# Reading the interface of a minibinder for Stage II sporulation protein P

The starting design is an 85-residue minibinder with a short strand and three helices, modelled against Stage II sporulation protein P from Oscillospiraceae, possibly one domain of it.

Target sequence: MVLAALTLVLLTVYGNLDTLVGWYQKFAGKNVAIGSQVFSGLSPSENRANRDDDEGTTILEKDESWTDFKSLLPPQTEPAAPADQQRPEGALPIETVNLSTKKGIPYKSGAINNKTEMSAEQVLSALSDDADFKIQLGASEPQVLVVHTHATESYENYDLGYYDPGAASRNEDNAQNMTRVGEALVAQLNAAGICAIQDKTQHDNPQYTGAYDRSRITVQEYLKKYPSIKVVIDVHRDAIQYSDGTRAKPTAQIEGKNAAQIMMIVGCNTSDNELPGYAKNLRFAADLQDVLETSFPDLTRPILFDYRFYNQDLTPANILIEVGGHANTLGEAVYSGELIGRGLAQYLKARAG

Starting binder: RKLIFFHEEGDEMEDLLQRARRALKSGNRDAFFKLIAELLAAIPEFRRHDHRHRRFDDDDDDDDADVIIRDALIDMGDLLIEFLN

This is the structural model for those sequences.
């Protein structure tokens, strides 16, 4: 058993994967879904609009009161490109893309990219279950926790239109990584009178794998210390490129500045019942997406709703946010963190008890 | 050309590993093997998306599919050993 299991793993790394999958199917039965069905939808679909998804959303109307929420803090300064910046040998192109497609199940001003086996009607029915929490404005106890399972995820320093494929896309310096995005988000919440805290632990350093187990422990310790926390957000970025090596930076123009486009990820419950509160997370994400998209058109990509755990069982509103990709600049991502914080503050004020 | 979301795909494999670890600790044998099978099924597609862009060092880049796959397989092997004990 042990040697057979290790042989299976080693064959997967360096062997014929089709032979390995065939062996597993022979001994475990033929019920295993082949990854092509599960992962073929991870890329954007072909560039055609799906025009028939709109008709199921009559019960939820866009709230006009959520428009044009101003920043409560001065904008954070972006680093300027060095005047003598040189294109490195072997540099590859960066291309600006718009991933705010509204493809999926429409909901108010946003959309849900449903990767589950639930029908559109079942997803919309799940959204009828309102979030069951309230926050306390002006409280000294934290209401929101921001964490980073992959804290060392980083961005480009400057908007140059190319990248060095030999350069790392992770950075252990918290001045230059994902924690800057979380910092901007949390600063906006606190400026709006919502007590929020950020954990800057690098759960992906020195080891990448197991980071979600480590961040789970971190969040559980915060919840034990601060039972007032109602919202937990895990803030990440994606790594987005074309098959030819061109990297993509999903970007929107907001208030005359470039912002990294964002995607919320909500996990769906399975028969193991690890996410019994998934519908409330989805409603929270969908309502937050509406606030953000109403105030900041094109900021949001459709919500990814898929079979993921991501430690989303821990609070009444528990989601993951992808802030752009590694080809965005840190300045673009930090600005998106600010915009998320402004929209979340607006949403949470409507829920103050 | 096709747009590829490497971090999302790598995160899915880490998620399958975490869920498999949780299933093992709870004694849910059926869930454990289902999750291991899903992980094994995911690897060919993830690796295929990456191999045409090998201009890079093959070490230490968290965006390199081979590094992510290697680490996932080591963790899966450790889980399988734990299951047998």
């Amino acid at each position: 058993m042990v040697l057979a299991a290790l042989t299976l793993v080693l064959l997967t790394v360096y062997g014929n994967l089709d032979t390995l999958v065939g062996w597993y199917q022979k001994f475990a039965g033929k019920n295993v879904a082949i990854g092509s069905q599960v992962f073929s939808g991870l890329s954007p679909s072909e560039n055609r609009a799906n025009r028939d998804d709109d008709e199921g959303t009559t019960i939820l109307e866009k709230d006009e009161s959520w428009t044009d929420f101003k920043s409560l803090l001065p904008p954070q300064t972006e680093p300027a490109a060095p005047a003598d910046q040189q294109r490195p040998e072997g540099a590859l192109p960066i291309e600006t893309v718009n991933l705010s497609t509204k493809k999926g199940i429409p909901y108010k001003s946003g959309a849900i990219n449903n990767k589950t086996e639930m029908s559109a009607e079942q997803v919309l029915s799940a959204l009828s279950d309102d979030a069951d929490f309230k926050i306390q404005l002006g409280a000294s106890e934290p209401q929101v926790l921001v964490v980073h399972t992959h804290a060392t995820e980083s961005y480009e320093n400057y908007d140059l239109g190319y990248y060095d494929p030999g350069a790392a896309s992770r950075n252990e310096d918290n001045a230059q990584n994902m924690t800057r995005v979380g910092e901007a988000l949390v600063a906006q919440l606190n400026a709006a009178g919502i007590c929020a805290i950020q954990d800057k632990t690098q759960h992906d350093n020195p080891q990448y794998t197991g980071a979600y187990d480590r961040s789970r422990i971190t969040v559980q310790e915060y919840l034990k210390k601060y039972p007032s926390i109602k919202v937990v957000i895990d803030v990440h970025r994606d790594a987005i490129q074309y098959s030819d090596g061109t990297r993509a930076k999903p970007t929107a123009q907001i208030e005359g500045k470039n912002a990294a486009q964002i995607m919320m990820i909500v996990g769906c419950n399975t028969s193991d019942n690890e996410l019994p509160g998934y519908a409330k997370n989805l409603r929270f994400a969908a309502d937050l997406q509406d606030v953000l998209e109403t105030s900041f058109p094109d900021l949001t990509r459709p919500i990814l709703f898929d079979y993921r755990f991501y430690n989303q069982d821990l609070t009444p509103a528990n989601i993951l946010i992808e802030v752009g990709g590694h080809a965005n600049t840190l300045g673009e991502a930090v600005y998106s963190g600010e915009l998320i914080g402004r929209g979340l503050a607006q949403y949470l004020k409507a829920r103050a008890g | 050309r096709k747009l590829i979301f490497f971090h999302e795909e790598g995160d899915e494999m880490e998620d399958l590993l975490q869920r498999a670890r949780r299933a093992l600790k709870s004694g849910n044998r059926d869930a454990f093997f289902k999750l291991i099978a899903e992980l094994l099924a995911a690897i060919p597609e993830f690796r295929r998306h990456d191999h045409r862009h090998r201009r890079f060092d093959d070490d230490d880049d968290d965006d390199d599919a081979d590094v992510i796959i290697r680490d996932a397989l080591i963790d899966m092997g450790d889980l399988l050993i734990e299951f047998l004990n």

The binder's opening segment pairs its backbone with target A239, Q241 and S243. Its first helix lays mostly polar side chains along target H150, Y212, F309 and Y310, while its third helix touches target T209.

All structures and binding changes here are computed, not measured. Each design makes replacements in the best binder so far, called the parent.

## 1. E8Q, D11Y, D75E and L84E

Do these four replacements help or harm predicted binding?

Prediction: They harm it greatly, and the parent stays.

In the parent, binder D11 hydrogen-bonds to target Y212 and rests against Y310, where a tyrosine may be too bulky. Binder E8 touches target L304, binder D75 bonds to target T209, and binder L84 makes a hydrophobic contact with target V2 that glutamate would suit poorly. The variant cannot be placed reliably, so the cause is uncertain.

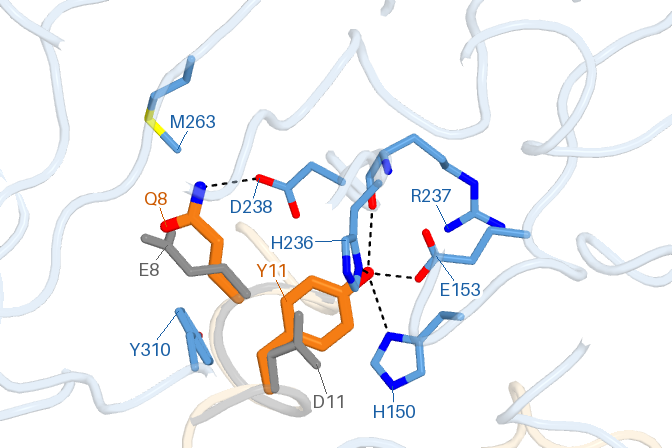
D11Y and E8Q near target H150, H236, D238 and Y310, with old side chains gray, new ones orange and target residues blue. Throughout, dashed lines are the polar contacts of just the one model drawn; the text counts only contacts that most of the models share.

## 2. E8P and R21M

Could E8P with R21M cost the binder some of its modelled grip?

Prediction: Yes, the grip loosens sharply, and neither is kept.

Binder E8 hydrogen-bonds through its backbone to target D238, and proline lacks the amide hydrogen such a bond may need. Methionine cannot keep binder R21's salt bridge to target D213. Either loss could matter, but no dependable pose emerges.

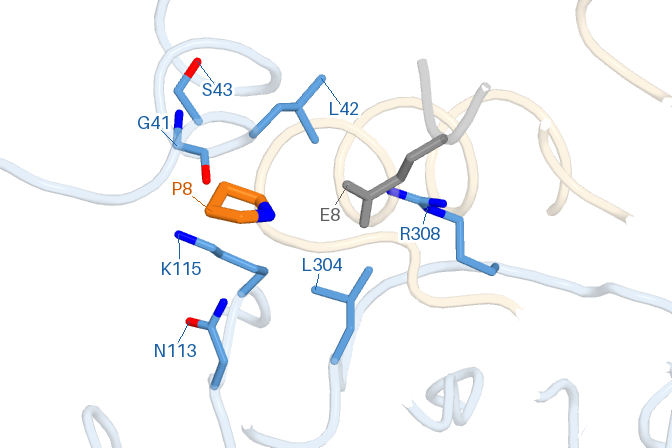
E8P laid onto the parent's pose, near target L42, L304 and R308.

## 3. D61R and D71E

Would the D61R, D71E design be expected to outcompete the parent?

Prediction: Yes, plausibly it would, and it becomes the parent.

In the third helix, binder D71 touches only target T209. Glutamate, one carbon longer, lies along target Q207, Y208 and T209 and hydrogen-bonds to the backbone of the last two. That reach is the likelier explanation, since binder loop position 61 has no steady contact before or after, though neither replacement is tested alone. The pose also shifts, bringing binder L17 onto target T209.

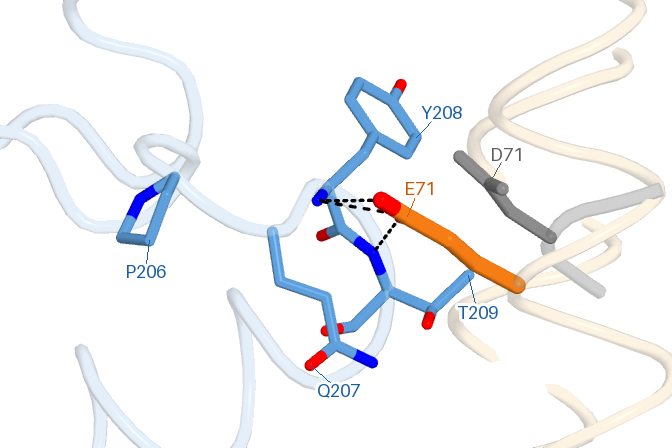
D71E beside target P206, Q207, Y208 and T209.

## 4. Q18N and L40E

Might the Q18N, L40E design be expected to bind more poorly?

Prediction: Yes, far poorer binding is expected, so the parent stands.

Binder Q18 hydrogen-bonds to target N311 and the backbone of Y212, a span asparagine may be too short to cover. In the second helix, L40E puts a charge where leucine meets target Y24. Both explanations are tentative, as the variant finds no convincing position.

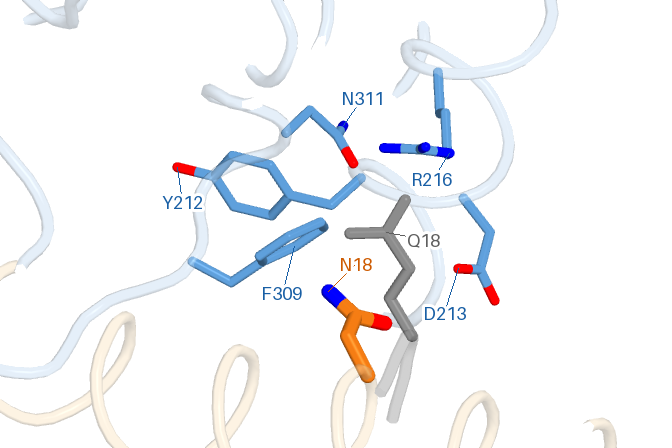
Q18N among target Y212, D213, F309 and N311.

## 5. L17I, R22F and E45D

Do L17I, R22F and E45D hurt computed binding?

Prediction: Yes, they hurt it badly and are dropped.

Phenylalanine cannot form binder R22's salt bridge with target E274. Isoleucine, branched near the backbone, may fit the helix less well than binder L17 does beside target T209. Binder E45 has no regular partner. Without a trustworthy pose, the contacts cannot settle the cause.

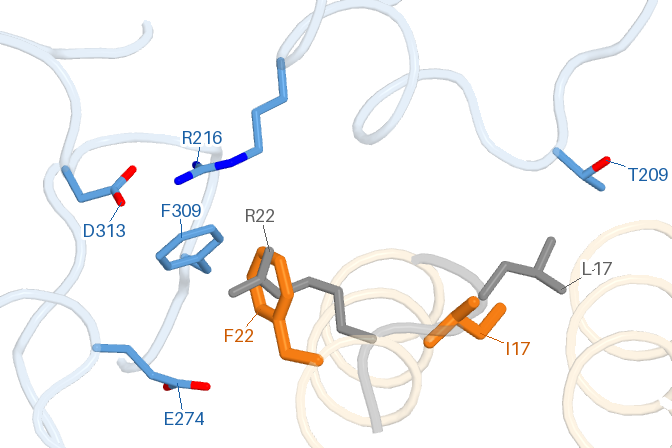
R22F and L17I near target T209, R216, E274 and F309.

## 6. L3E, D11W, E14H and R19S

Is this set a help or a harm to predicted binding?

Prediction: A large harm, leaving the parent unchanged.

Binder D11 and E14 both hydrogen-bond to target H150 in the parent, and two rings may crowd that polar site. Binder L3 and R19 lean on target Y242 and F309 respectively, aromatic surfaces that glutamate and serine would probably cover less well. The variant's own placement is unresolved.

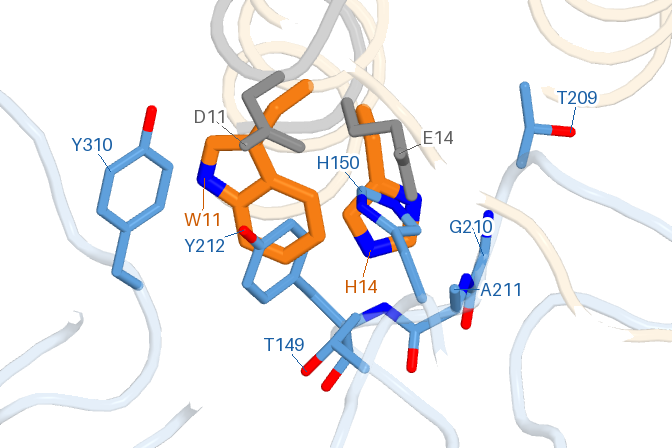
D11W and E14H laid onto the parent's pose, near target H150, Y212 and Y310.

## 7. G10A, K34R and A37G

Could G10A, K34R and A37G weaken the modelled grip?

Prediction: No, the grip tightens, and all three carry forward.

Binder G10 only grazes target Y208, whereas alanine sets a methyl group against it and generally steadies a helix. Binder K34 has no lasting partner, but arginine forms a salt bridge with target D272. Binder position 37 makes little contact either way. The pose moves too, so the gain may have several sources.

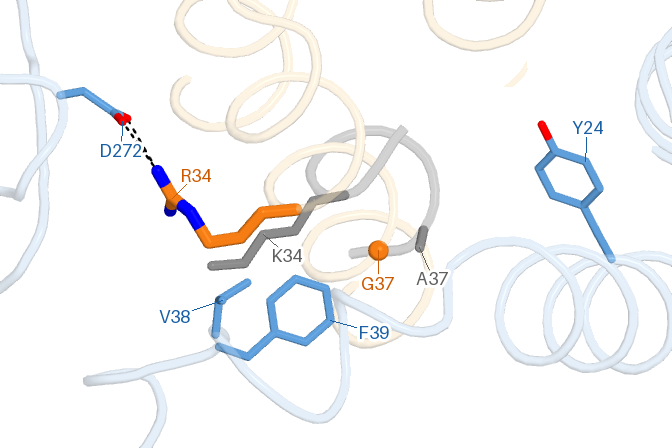
K34R and A37G with target Y24, F39 and D272.

## 8. I4Y, E12H and E14D

Would a design with I4Y, E12H and E14D be predicted to beat the parent to the target?

Prediction: Yes, plausibly, and it takes over as parent.

All three positions keep their partners: binder Y4 pairs with target Q241, binder H12 lies against target R308, and binder D14 bonds to the backbone of target G210, A211 and Y212. Nearby, binder D11 gains a hydrogen bond to target H236. The shorter acid at 14 may seat the helix better, but such similar contacts explain little.

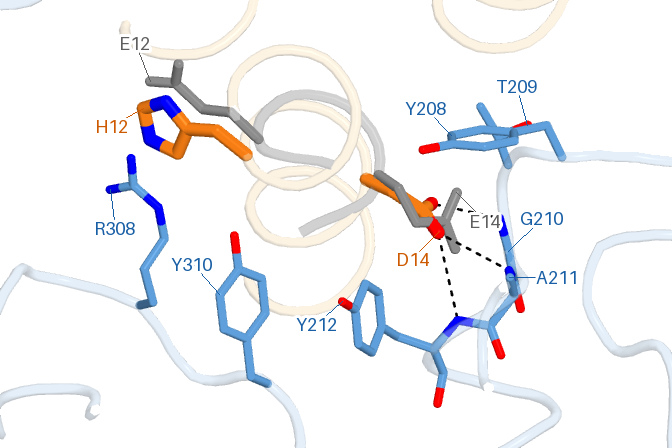
E14D and E12H with target G210, A211, Y212 and R308.

## 9. D15I and Q18L

Might poorer binding be expected from D15I with Q18L?

Prediction: Yes, much poorer, and both are discarded.

Binder D15 hydrogen-bonds to the backbone of target F309 and Y310, and binder Q18 to target Y212 and N311. The hydrophobic replacements still touch target F309 but make none of these bonds. In the shifted pose, new salt bridges from binder R19 apparently fail to compensate. Despite its aromatic rings, this patch seems to need polar partners.

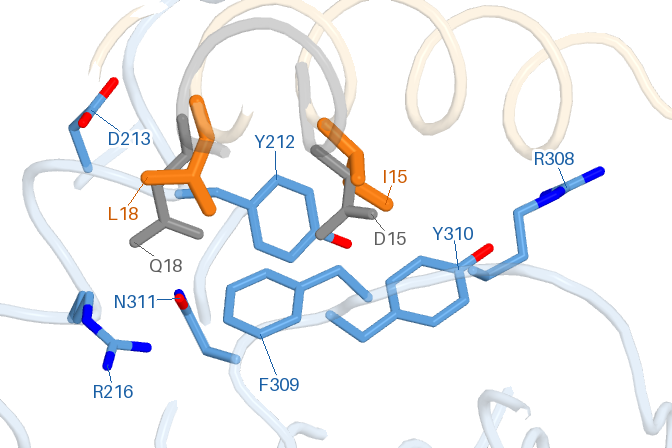
Q18L and D15I against target Y212, F309, Y310 and N311.

## 10. D14Q, Q18E, D66K and E71D

Does this combination hurt predicted binding?

Prediction: Yes, severely, so the parent is retained.

Binder Q14 loses aspartate's bonds to the target backbone, and binder E18 trades its hydrogen bonds for likely repulsion from target D213. Binder K66 gives up a contact with target L17, while binder D71 reaches only target T209. The pose shifts, and the losses around target residues 207–213 probably add together.

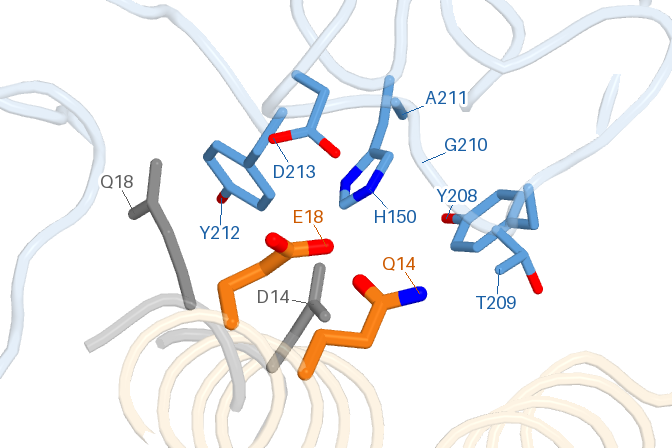
D14Q and Q18E near target T209, G210, Y212 and D213.

## 11. F6L, R22L, H53I and D59S

Do these replacements help or harm modelled binding?

Prediction: They help, giving a new parent.

Binder H53 has no steady contact, but isoleucine settles against target Q241. Binder L6 preserves the backbone bond to target A239, and binder S59 merely brushes target P165 and G166. Binder L22 stays on target F309 and removes a positive charge near target R216, while binder R19 takes over the salt bridge to target E274. Added packing and reduced repulsion may both contribute.

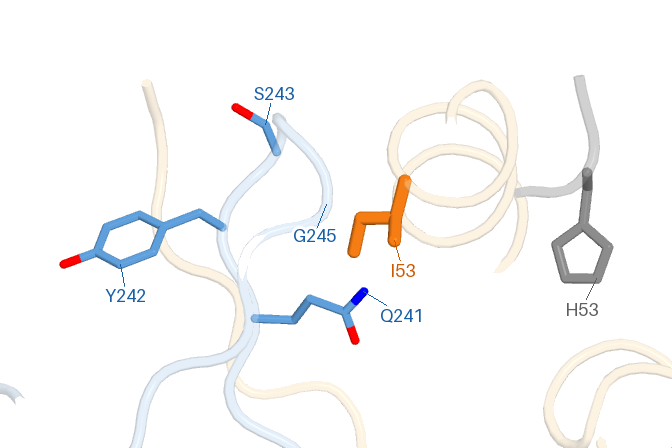
H53I near target Q241, Y242 and S243, with the old binder laid onto the new pose.

## 12. E8K, L17Y, R34Q and I68A

Could these four cost the binder some predicted grip?

Prediction: Yes, it loosens greatly, and none is kept.

Binder K8 retains the backbone bond to target D238 but brings positive charge near target R301. Binder Q34 loses the salt bridge to target D272, and binder Y17 leaves target T209, although binder A68 still touches target Y208. As the pose moves, binder D11 also loses bonds to target Y208 and H236, suggesting that the disturbance spreads.

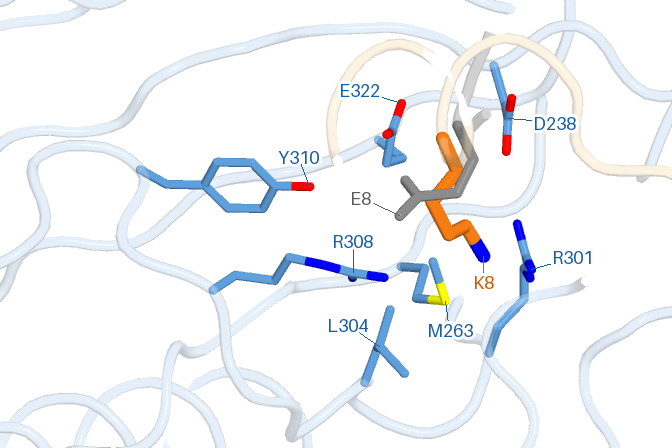
E8K among target D238, M263, R301 and L304.

## 13. R19A and R70K

Would the R19A, R70K design be expected to outcompete the parent?

Prediction: No, plausibly it would lose by a wide margin, so the parent stays.

Alanine gives up binder R19's salt bridge to target E274 and its contact with F309. Binder K70 gains a contact with target F27, but in the altered pose binder H7 and H12 lose hydrogen bonds. Removing the arginine at 19 seems the likelier cause.

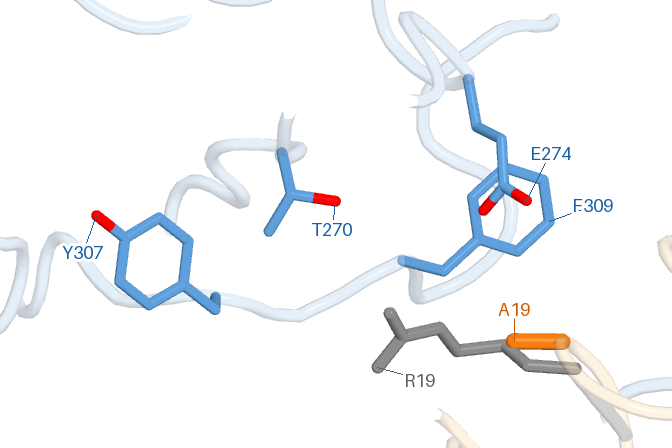
R19A near target E274, Y307 and F309.

## 14. Y4F, R19K, F56Y and D64E

Might this design be expected to bind more poorly?

Prediction: No, binding should be similar, and the parent remains.

These conservative replacements preserve the main interactions despite a shift in pose. Binder F4 keeps the backbone pairing with target Q241, suggesting the hydroxyl is dispensable. Binder K19 and E64 maintain salt bridges to target E274 and R170 respectively, and binder Y56 stays on target D244 while leaving L92.

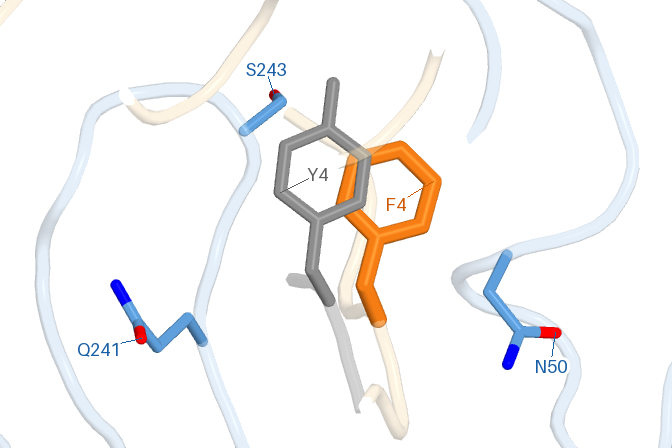
Y4F beside target N50, Q241 and S243.

## 15. D11H, R19Q and F56E

Do D11H, R19Q and F56E hurt computed binding?

Prediction: Yes, heavily, and they are set aside.

Binder H11 still bonds to target H150 and H236 and adds E322, but loses aspartate's bonds to target Y208 and Y212. Neutral binder Q19 touches target F309 without bridging to E274. Binder E56 loses phenylalanine's contacts with target L92 and D244. Any of the three could be responsible.

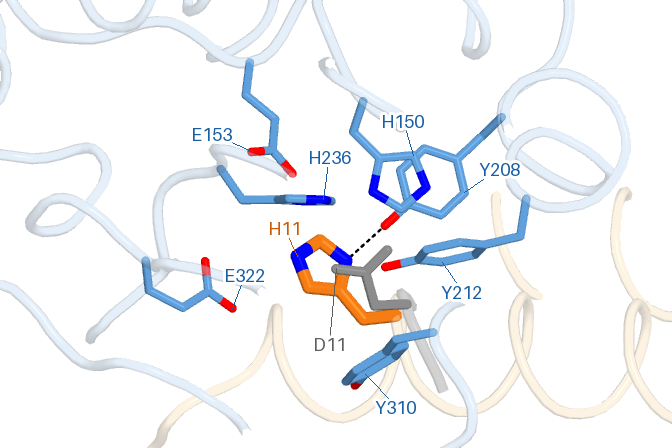
D11H among target H150, Y212, H236 and E322.

## 16. L3F and D15W

Does pairing L3F with D15W help or harm predicted binding?

Prediction: It does great harm, and the parent is kept.

Binder L3 fits against target I240, Q241 and Y242, where phenylalanine may be too large. Tryptophan adds bulk at binder position 15 and removes the carboxylate that bonds to the backbone of target F309 and Y310. No reliable complex is available to confirm either idea.

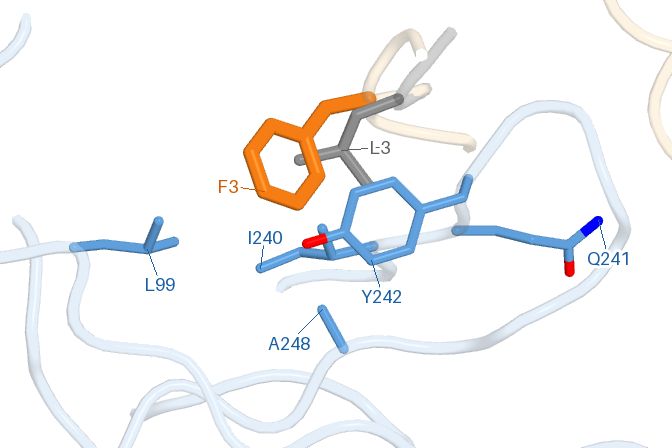
L3F near target L99, I240, Q241 and Y242.

## 17. Q18L and R19Q

Could Q18L with R19Q loosen the modelled grip?

Prediction: Yes, drastically, and neither carries forward.

The binder shifts, and its L18 ends up against target G166 and A167, away from glutamine's partners, target Y212 and N311. Binder Q19 holds neither target E274 nor F309. Losing two neighbouring polar anchors plausibly unseats the first helix.

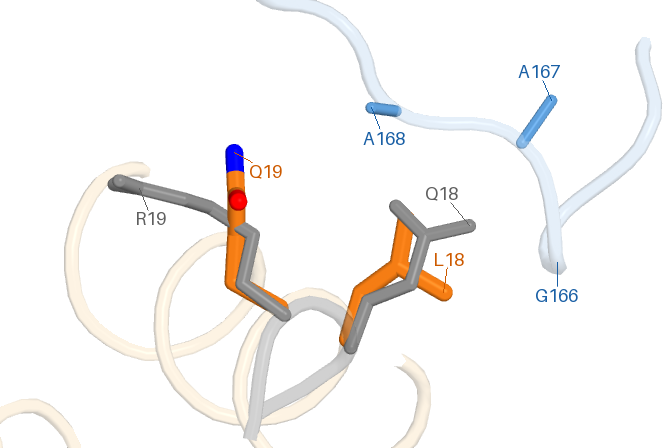
Q18L and R19Q with target G166, A167 and A168, the old binder laid onto the new pose.

## What this target wants

The best overall is design 11, predicted to bind far better than the start, with a confidently modelled interface.

Final binder: RKLYFLHEEADHMDDLLQRARLALKSGNRDAFFRLIGELLAAIPEFRRHDHRIRRFDDSDRDDDADVIIREALIDMGDLLIEFLN

It carries I4Y, F6L, G10A, E12H, E14D, R22L, K34R, A37G, H53I, D59S, D61R and D71E.

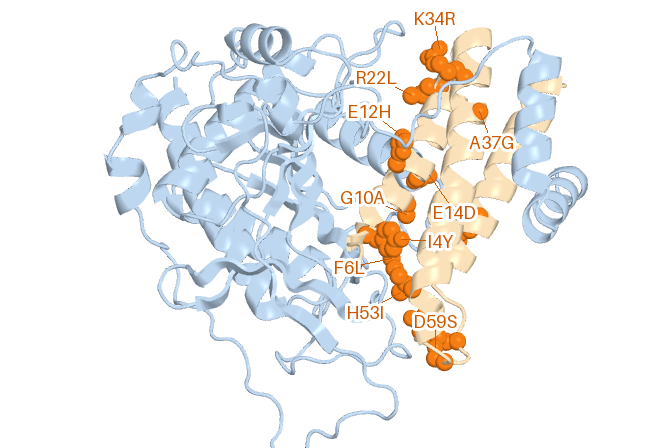
The whole final complex, with the target pale blue, the binder pale orange and side chains that differ from the start as orange spheres.

Because replacements always come in groups, each positional preference is an inference. The predictions favor an opening segment paired with the backbone of target residues 239–243, followed by a helix of well-fitted polar groups. On the binder, that means aspartate at 11 for the target's histidines, aspartates at 14 and 15 for its backbone, glutamine at 18, and arginine or lysine at 19 for target E274.

Around this core, they favor binder E71 reaching the target's 207–209 loop, binder R34 facing target D272, and nonpolar packing from binder A10, L22 and I53. They disfavor designs with rings at binder positions 11 or 15, hydrophobic side chains at 15 or 18, a neutral residue at 19, or any of the tested departures from binder L3, E8 and L17.